The target is a ToxN/AbiQ family toxin from a type III toxin-antitoxin system of Lachnospiraceae. Its binding site spans helices, loops and a little strand, and mixes lysines with hydrophobic side chains.

Target sequence: MEIIQGYAYHIKDTYFDYVQDKYLLQNKESGHYRPTLYCIKDELTNLYWMIPISSQYEKFSSIRHKILEKGKPCKGIILGEFDSQNAAFLIQNMFPVTENYIDHIHTKNGNPVPVKRELQRVIRKNVKSFLALNKKGVKVTFTDITRLEQLMLNQH

The starting design was a 63-residue, three-helix minibinder: DEDEDELIIRLYDKKSAAIRSSDASDEEKEKLIDELKNFVYYQFGFFDQKSGFGKEILKLYLR

The two are predicted to dock like this:
Amino acid sequence: MEIIQGYAYHIKDTYFDYVQDKYLLQNKESGHYRPTLYCIKDELTNLYWMIPISSQYEKFSSIRHKILEKGKPCKGIILGEFDSQNAAFLIQNMFPVTENYIDHIHTKNGNPVPVKRELQRVIRKNVKSFLALNKKGVKVTFTDITRLEQLMLNQH
Amino acid sequence: DEDEDELIIRLYDKKSAAIRSSDASDEEKEKLIDELKNFVYYQFGFFDQKSGFGKEILKLYLR
Repeated sequence: MEIIQGYAYHIKDTYFDYVQDKYLLQNKESGHYRPTLYCIKDELTNLYWMIPISSQYEKFSSIRHKILEKGKPCKGIILGEFDSQNAAFLIQNMFPVTENYIDHIHTKNGNPVPVKRELQRVIRKNVKSFLALNKKGVKVTFTDITRLEQLMLNQH
Repeated sequence: DEDEDELIIRLYDKKSAAIRSSDASDEEKEKLIDELKNFVYYQFGFFDQKSGFGKEILKLYLR
């Protein structure tokens, strides 16, 4: 399967059953499988870094405002558009997968739905910073991405 | 100007390496590293999940 950066994919339930991380968002939201953005591929580990997309725009906009009121940037919640709808991209819930856990590309009326290039650039920049910090022992995600990486790399 | 995030990460690298190579005890090194991590957390909008505000944010995320 060709995995195209900047597009969203649906992840197999078996991934969530295997890794058991309580900070991974549920794979279904209101009866529909959650799309996740394929943000970047780590060429050293051959892992695909996925960013969950939430339709709960007002909820995450509110959370973002609480953070900004403290006088701090909010690099973990990116507000934008996906599939012609308001959406939140939740970088602090990101997770790595091997290709076998990617089920299929998200489509609308049979057409793959890309994330706008400007929005991809912002998301990718922040994801790279969070990954770099995590490698240095600075934990900036809710998901335990070090453990999740280990599980993906140590698959049989 | 260059990417501020990259500058902060590079600063973390330089300062953490200096702390680890210093004459400080292992306990003092750990304390200094934790303080440095907290500085970096604030620059990226992350919160200590054990703090009252961090717990509030996490609960809101999961609802």

All structures and binding effects here were computed, so please read them as predictions and not as measurements. Each candidate was made from the best design so far, the incumbent, and compared with it.

Introduced into helix 1, Y12D was a large setback for predicted binding. Tyr12 had rested against the target's Lys136 and Val138, and with aspartate there the binder could not be placed reliably. A nearby lysine apparently could not compensate for losing the ring's nonpolar surface.

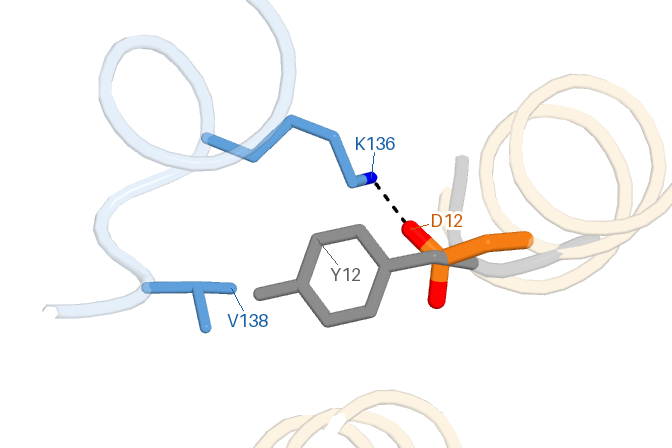
Y12D near target Lys136 and Val138, with the old side chain gray, the new one orange and target residues blue. Only one of the repeated predictions is pictured each time, with dashes for its possible hydrogen bonds; the text goes by what most predictions agree on, which may be fewer bonds.

Once E56K was made in helix 3, the binder was expected to grip about as tightly as the incumbent. A salt bridge to the target's Lys66 gave way to neighboring positive charges, so that bridge probably contributed little, as is common for exposed ion pairs. The edit was not kept.

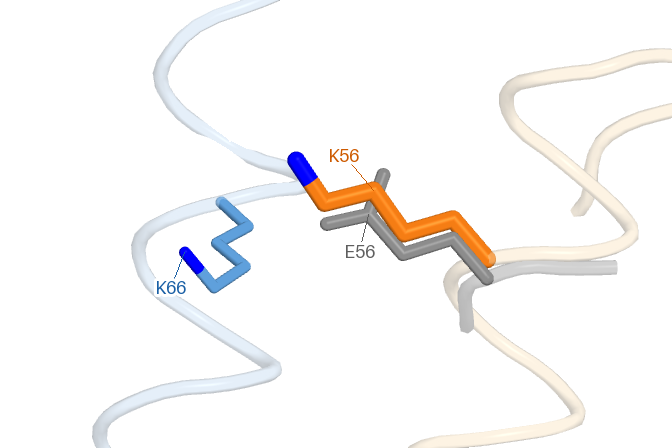
E56K beside target Lys66.

Carrying F44Q in helix 2, the binder formed a weaker modelled interaction. Phe44 had lain against the target's Lys75 and Leu133, and the candidate had no dependable pose. Polar glutamine was presumably a poor partner for leucine and a lysine's hydrocarbon stem.

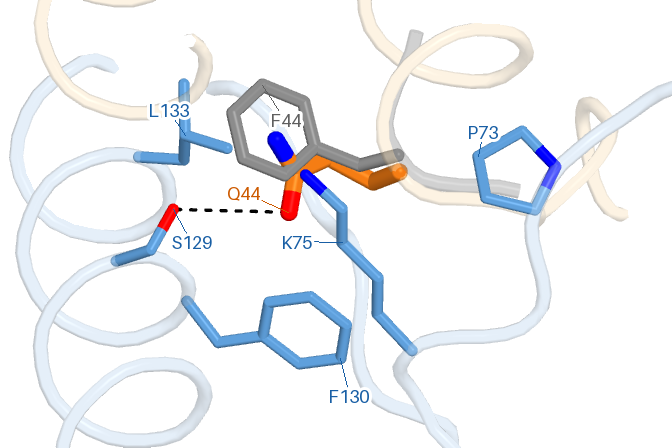
F44Q with target Lys75, Phe130 and Leu133.

Predicted binding after I9Q, Q49H and L60F together was far weaker. In helix 1, Ile9 had touched target Ser129, Leu133 and Lys136. The loop residue Gln49 had met target Phe142, and Leu60 in helix 3 had met target Ile63 and Lys66. No convincing complex emerged, and the loss could not be traced to one edit.

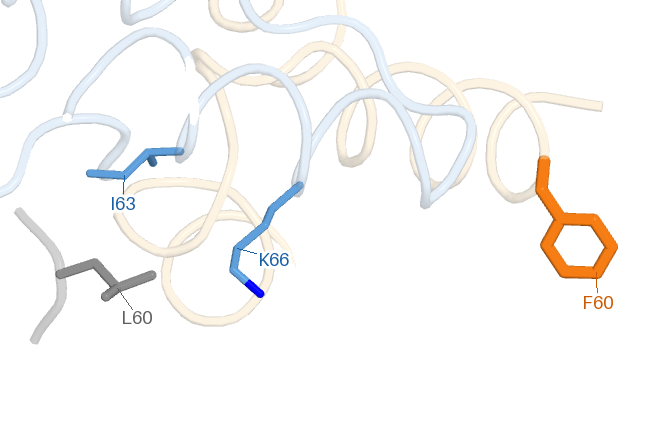
L60F, laid onto the earlier design's pose, near target Ile63 and Lys66.

In helix 3, Y61L was a setback for computed binding. Tyr61 had nestled among the target's Phe60, Ile63, Ile77 and Phe142. Leucine kept a backbone hydrogen bond to target Lys59 and picked up Gln92, but lost Ile77. This suggested that the pocket needed the ring's reach as well as hydrophobicity.

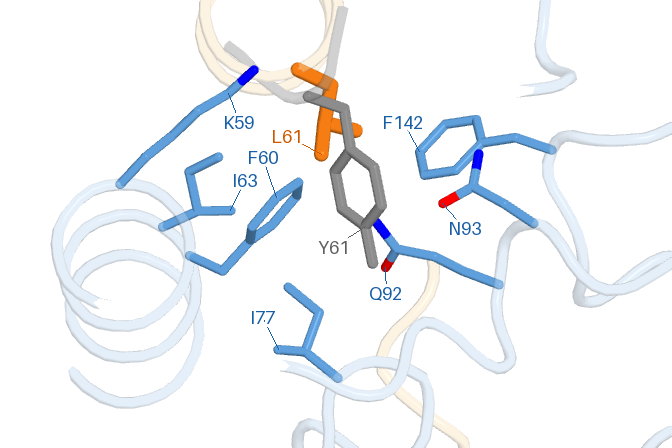
Y61L among target Phe60, Ile63, Ile77 and Phe142.

With Y42D made in helix 2, the binder was predicted to hold the target more tightly. Tyrosine had simply leaned on the target's Lys72, whereas aspartate kept that contact and added a salt bridge, the likely source of the gain. This candidate became the incumbent.

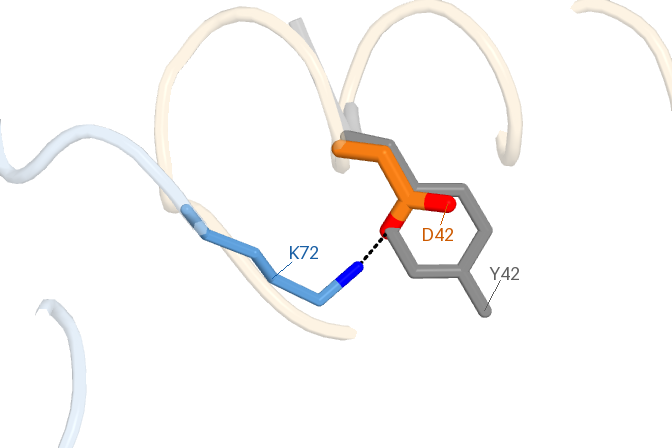
Y42D beside target Lys72.

Carrying F46L, in the loop after helix 2, the binder formed a stronger computed interaction. Leucine retained the target's Gln92 and Val140 and exchanged Lys139, Thr141 and Phe142 for Phe130. Although some contacts elsewhere disappeared, the binder's Tyr41 and Gln49 gained hydrogen bonds to the target backbone at Lys139 and Thr141, respectively. The smaller side chain may have let its neighbors settle in. F46L was kept.

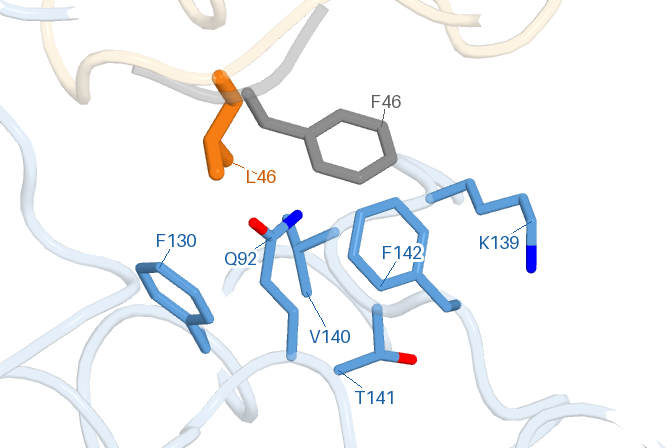
F46L with target Gln92, Phe130, Val140 and Phe142.

Modelled binding after Q49V was weaker. Valine in this loop still touched the target's Phe142, but lost the contact with Lys139 and the hydrogen bond to the Thr141 backbone. Glutamine's length and amide both seemed useful here.

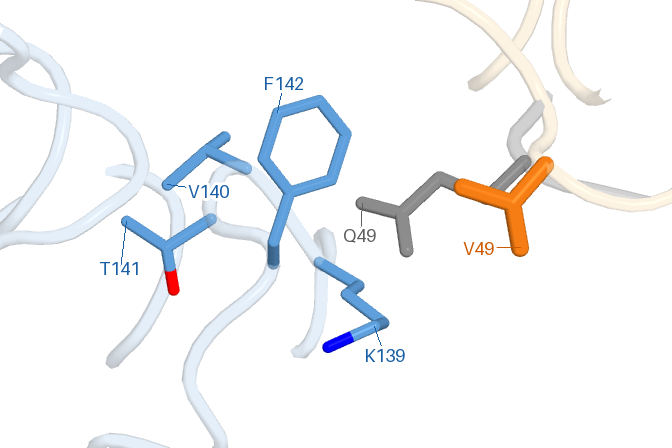
Q49V alongside target Lys139, Thr141 and Phe142.

Introduced next, Y61Q was a large setback for predicted binding. Glutamine hydrogen-bonded to the target's Gln92 but gave up Ile63 and Ile77, and the binder's Arg63 lost its backbone hydrogen bond to target Lys59. The new polar contact apparently did not repay the lost hydrophobic packing.

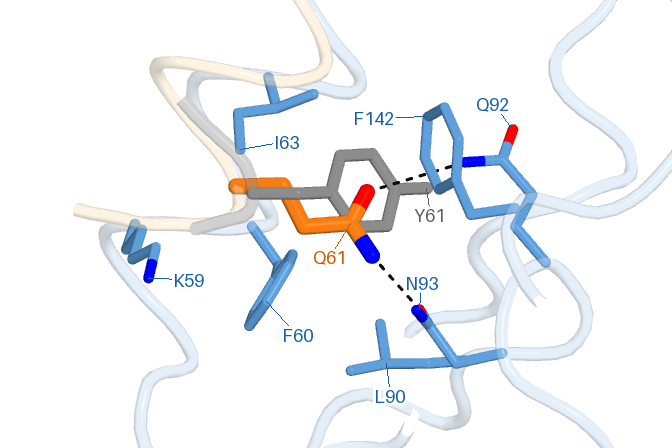
Y61Q near target Phe60, Ile63, Gln92 and Phe142.

Once R63N was made at the binder's C-terminus, the expected grip was about the same. The hydrogen bond to target Lys59 survived, plausibly because a backbone interaction depends little on the side chain. The incumbent stayed.

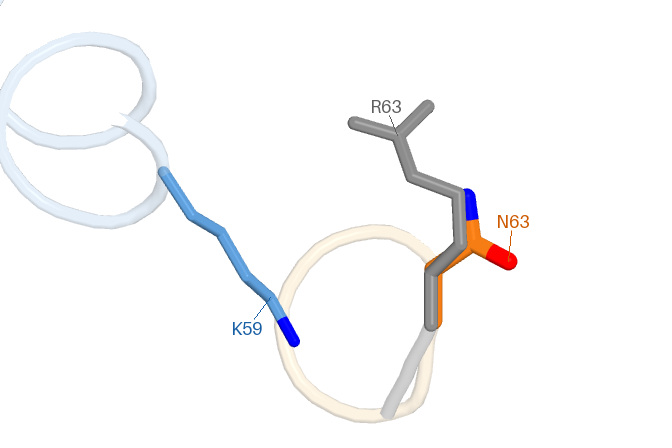
R63N beside target Lys59.

With D5V in helix 1, the binder's modelled interaction was far weaker than the incumbent's. Asp5 had formed salt bridges with the target's Lys75 and Lys125. Valine still touched Lys75 but could pair with neither charge, which probably explained the drop.

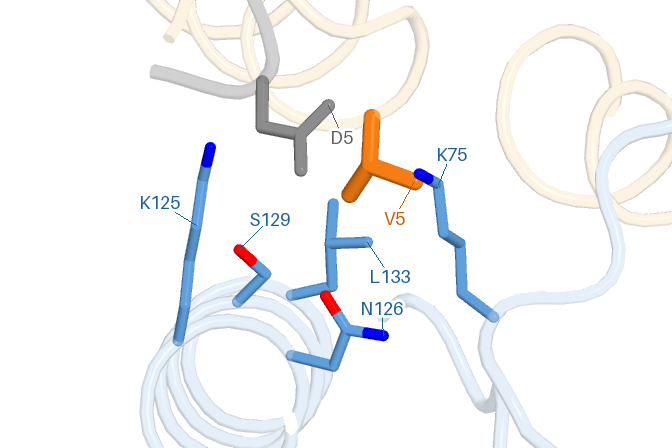
D5V with target Lys75 and Lys125.

Computed binding after Q43K, L58I and L62F was stronger. Binder position 43, in helix 2, only grazed target Pro73 and Lys75 before and after. In helix 3, Ile58 kept target Phe142 but let go of Tyr23, while Phe62 extended its position's contact from target Tyr23 to Leu25 and Phe142 as well. The larger ring was a plausible contributor, but no candidate isolated it. All three edits were carried forward.

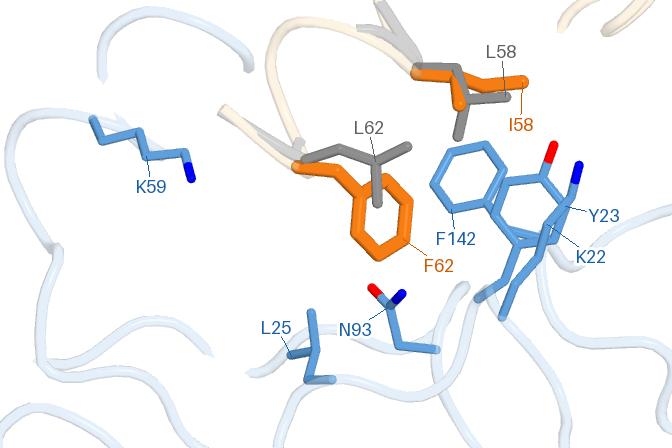
L62F and L58I near target Tyr23, Leu25 and Phe142.

Introduced together, D5F, D13E and L60F were a major setback for predicted binding. Glu13 in helix 1 preserved the salt bridge to target Lys136, and Phe60 still met target Ile63 and Lys66. Phe5 lay against target Lys75 with the aspartate's salt bridges gone. That echoed D5V, though the other edits may have shared the blame.

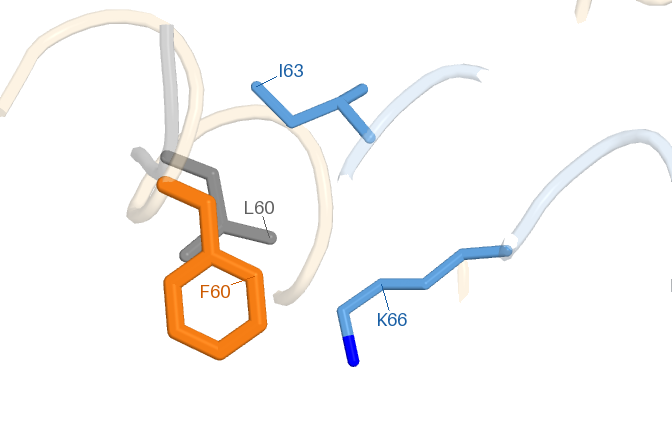
L60F beside target Ile63 and Lys66.

When Y61Q was made again, on the newer incumbent, the binder was expected to grip more loosely. This time glutamine held on to target Ile63, along with Phe60 and Phe142, but still missed Ile77. Leucine had missed it too, supporting the idea that tyrosine filled this pocket better.

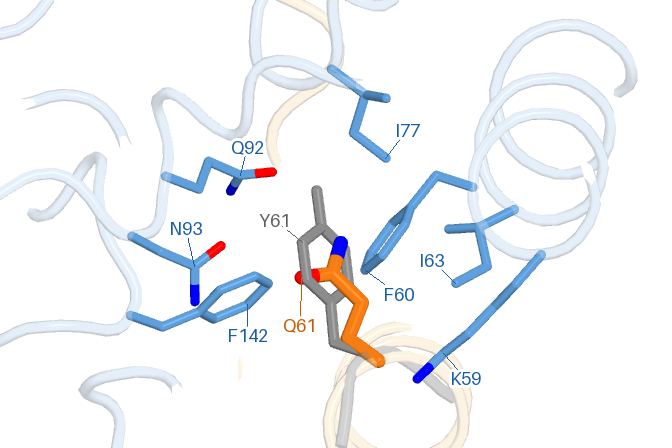
Y61Q among target Phe60, Ile63, Ile77 and Phe142.

Carrying D5Y, the binder formed a weaker computed interaction. Tyrosine touched and hydrogen-bonded to the target's Lys75, but the salt bridges to Lys75 and Lys125 were lost. A neutral hydrogen bond seemed only a partial substitute for the charge.

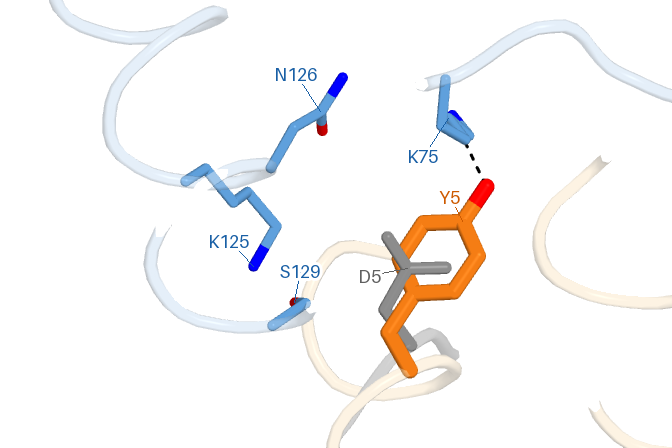
D5Y with target Lys75 and Lys125.

Predicted binding after D42W, K43M and I58L was far weaker. Trp42 replaced the salt bridge to target Lys72 with simple packing, Met43 remained at the fringe of the interface, and Leu58 regained target Tyr23. Losing the charge pair was a reasonable suspect given Y42D, but these edits were not separated.

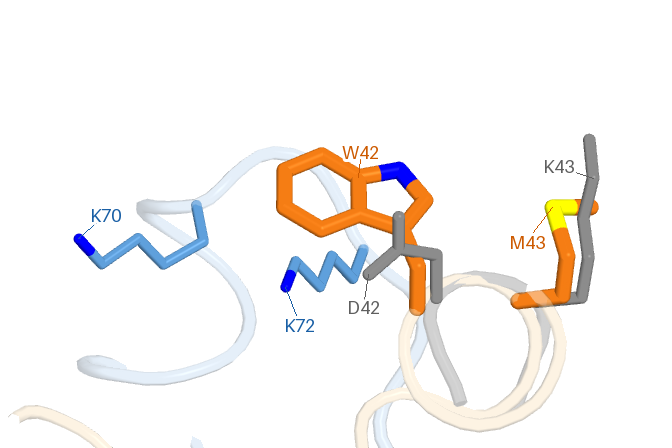
D42W and K43M near target Lys70 and Lys72.

Placed in helix 3, F53E was an improvement for modelled binding. Phe53 had rested on the target's Ile67 and Lys70. Glutamate formed a salt bridge with Lys70 instead, while the binder's Phe47 left target Phe142 to cover Ile67 and Lys70. The binder thus seemed to gain a charge pair while a neighbor took over the packing, although its Ile57 lost touch with target Ile63. The edit was kept.

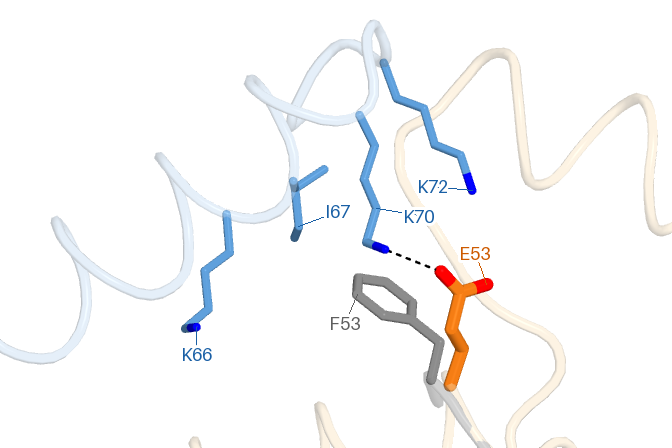
F53E with target Ile67 and Lys70.

That candidate was the best overall, with far better predicted binding than the starting design and a confidently modelled interface. It carried Y42D, Q43K, F46L, F53E, L58I and L62F.

Final sequence: DEDEDELIIRLYDKKSAAIRSSDASDEEKEKLIDELKNFVYDKFGLFDQKSGEGKEIIKLYFR

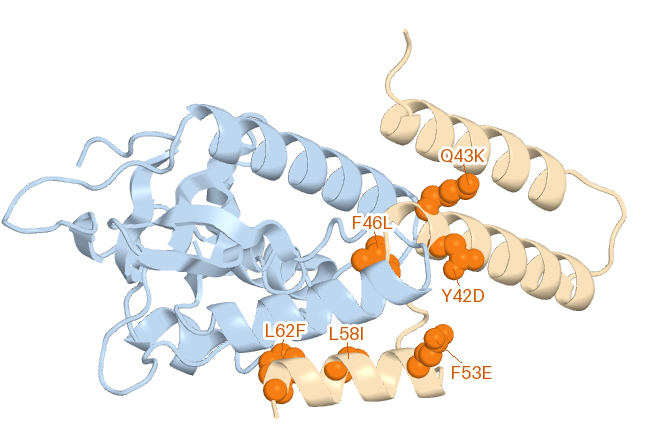
The final complex, with the target pale blue, the binder pale orange and side chains that differ from the start as orange spheres.

For your own designs, the predictions favored acidic side chains facing the target's lysines around a hydrophobic center. The best-supported pairs were binder Asp5 with target Lys75 and Lys125, Asp42 with Lys72, and Glu53 with Lys70. Not every pair counted, since reversing the charge at binder position 56 changed little.

For packing, they favored aromatic rings on the binder at Tyr12, Phe44 and Tyr61, the last reaching target Ile77. In the binder's loop, leucine was preferred to phenylalanine at 46, and hydrogen-bonding glutamine to valine at 49. Binder Ile58 and Phe62 covered target Tyr23 and Phe142, though they were supported only as a group with Lys43. The edits to avoid, on these predictions, were removing the acid at binder position 5 or 42, shortening Gln49 to a nonpolar residue, and trading the rings at 12, 44 or 61 for smaller or more polar side chains.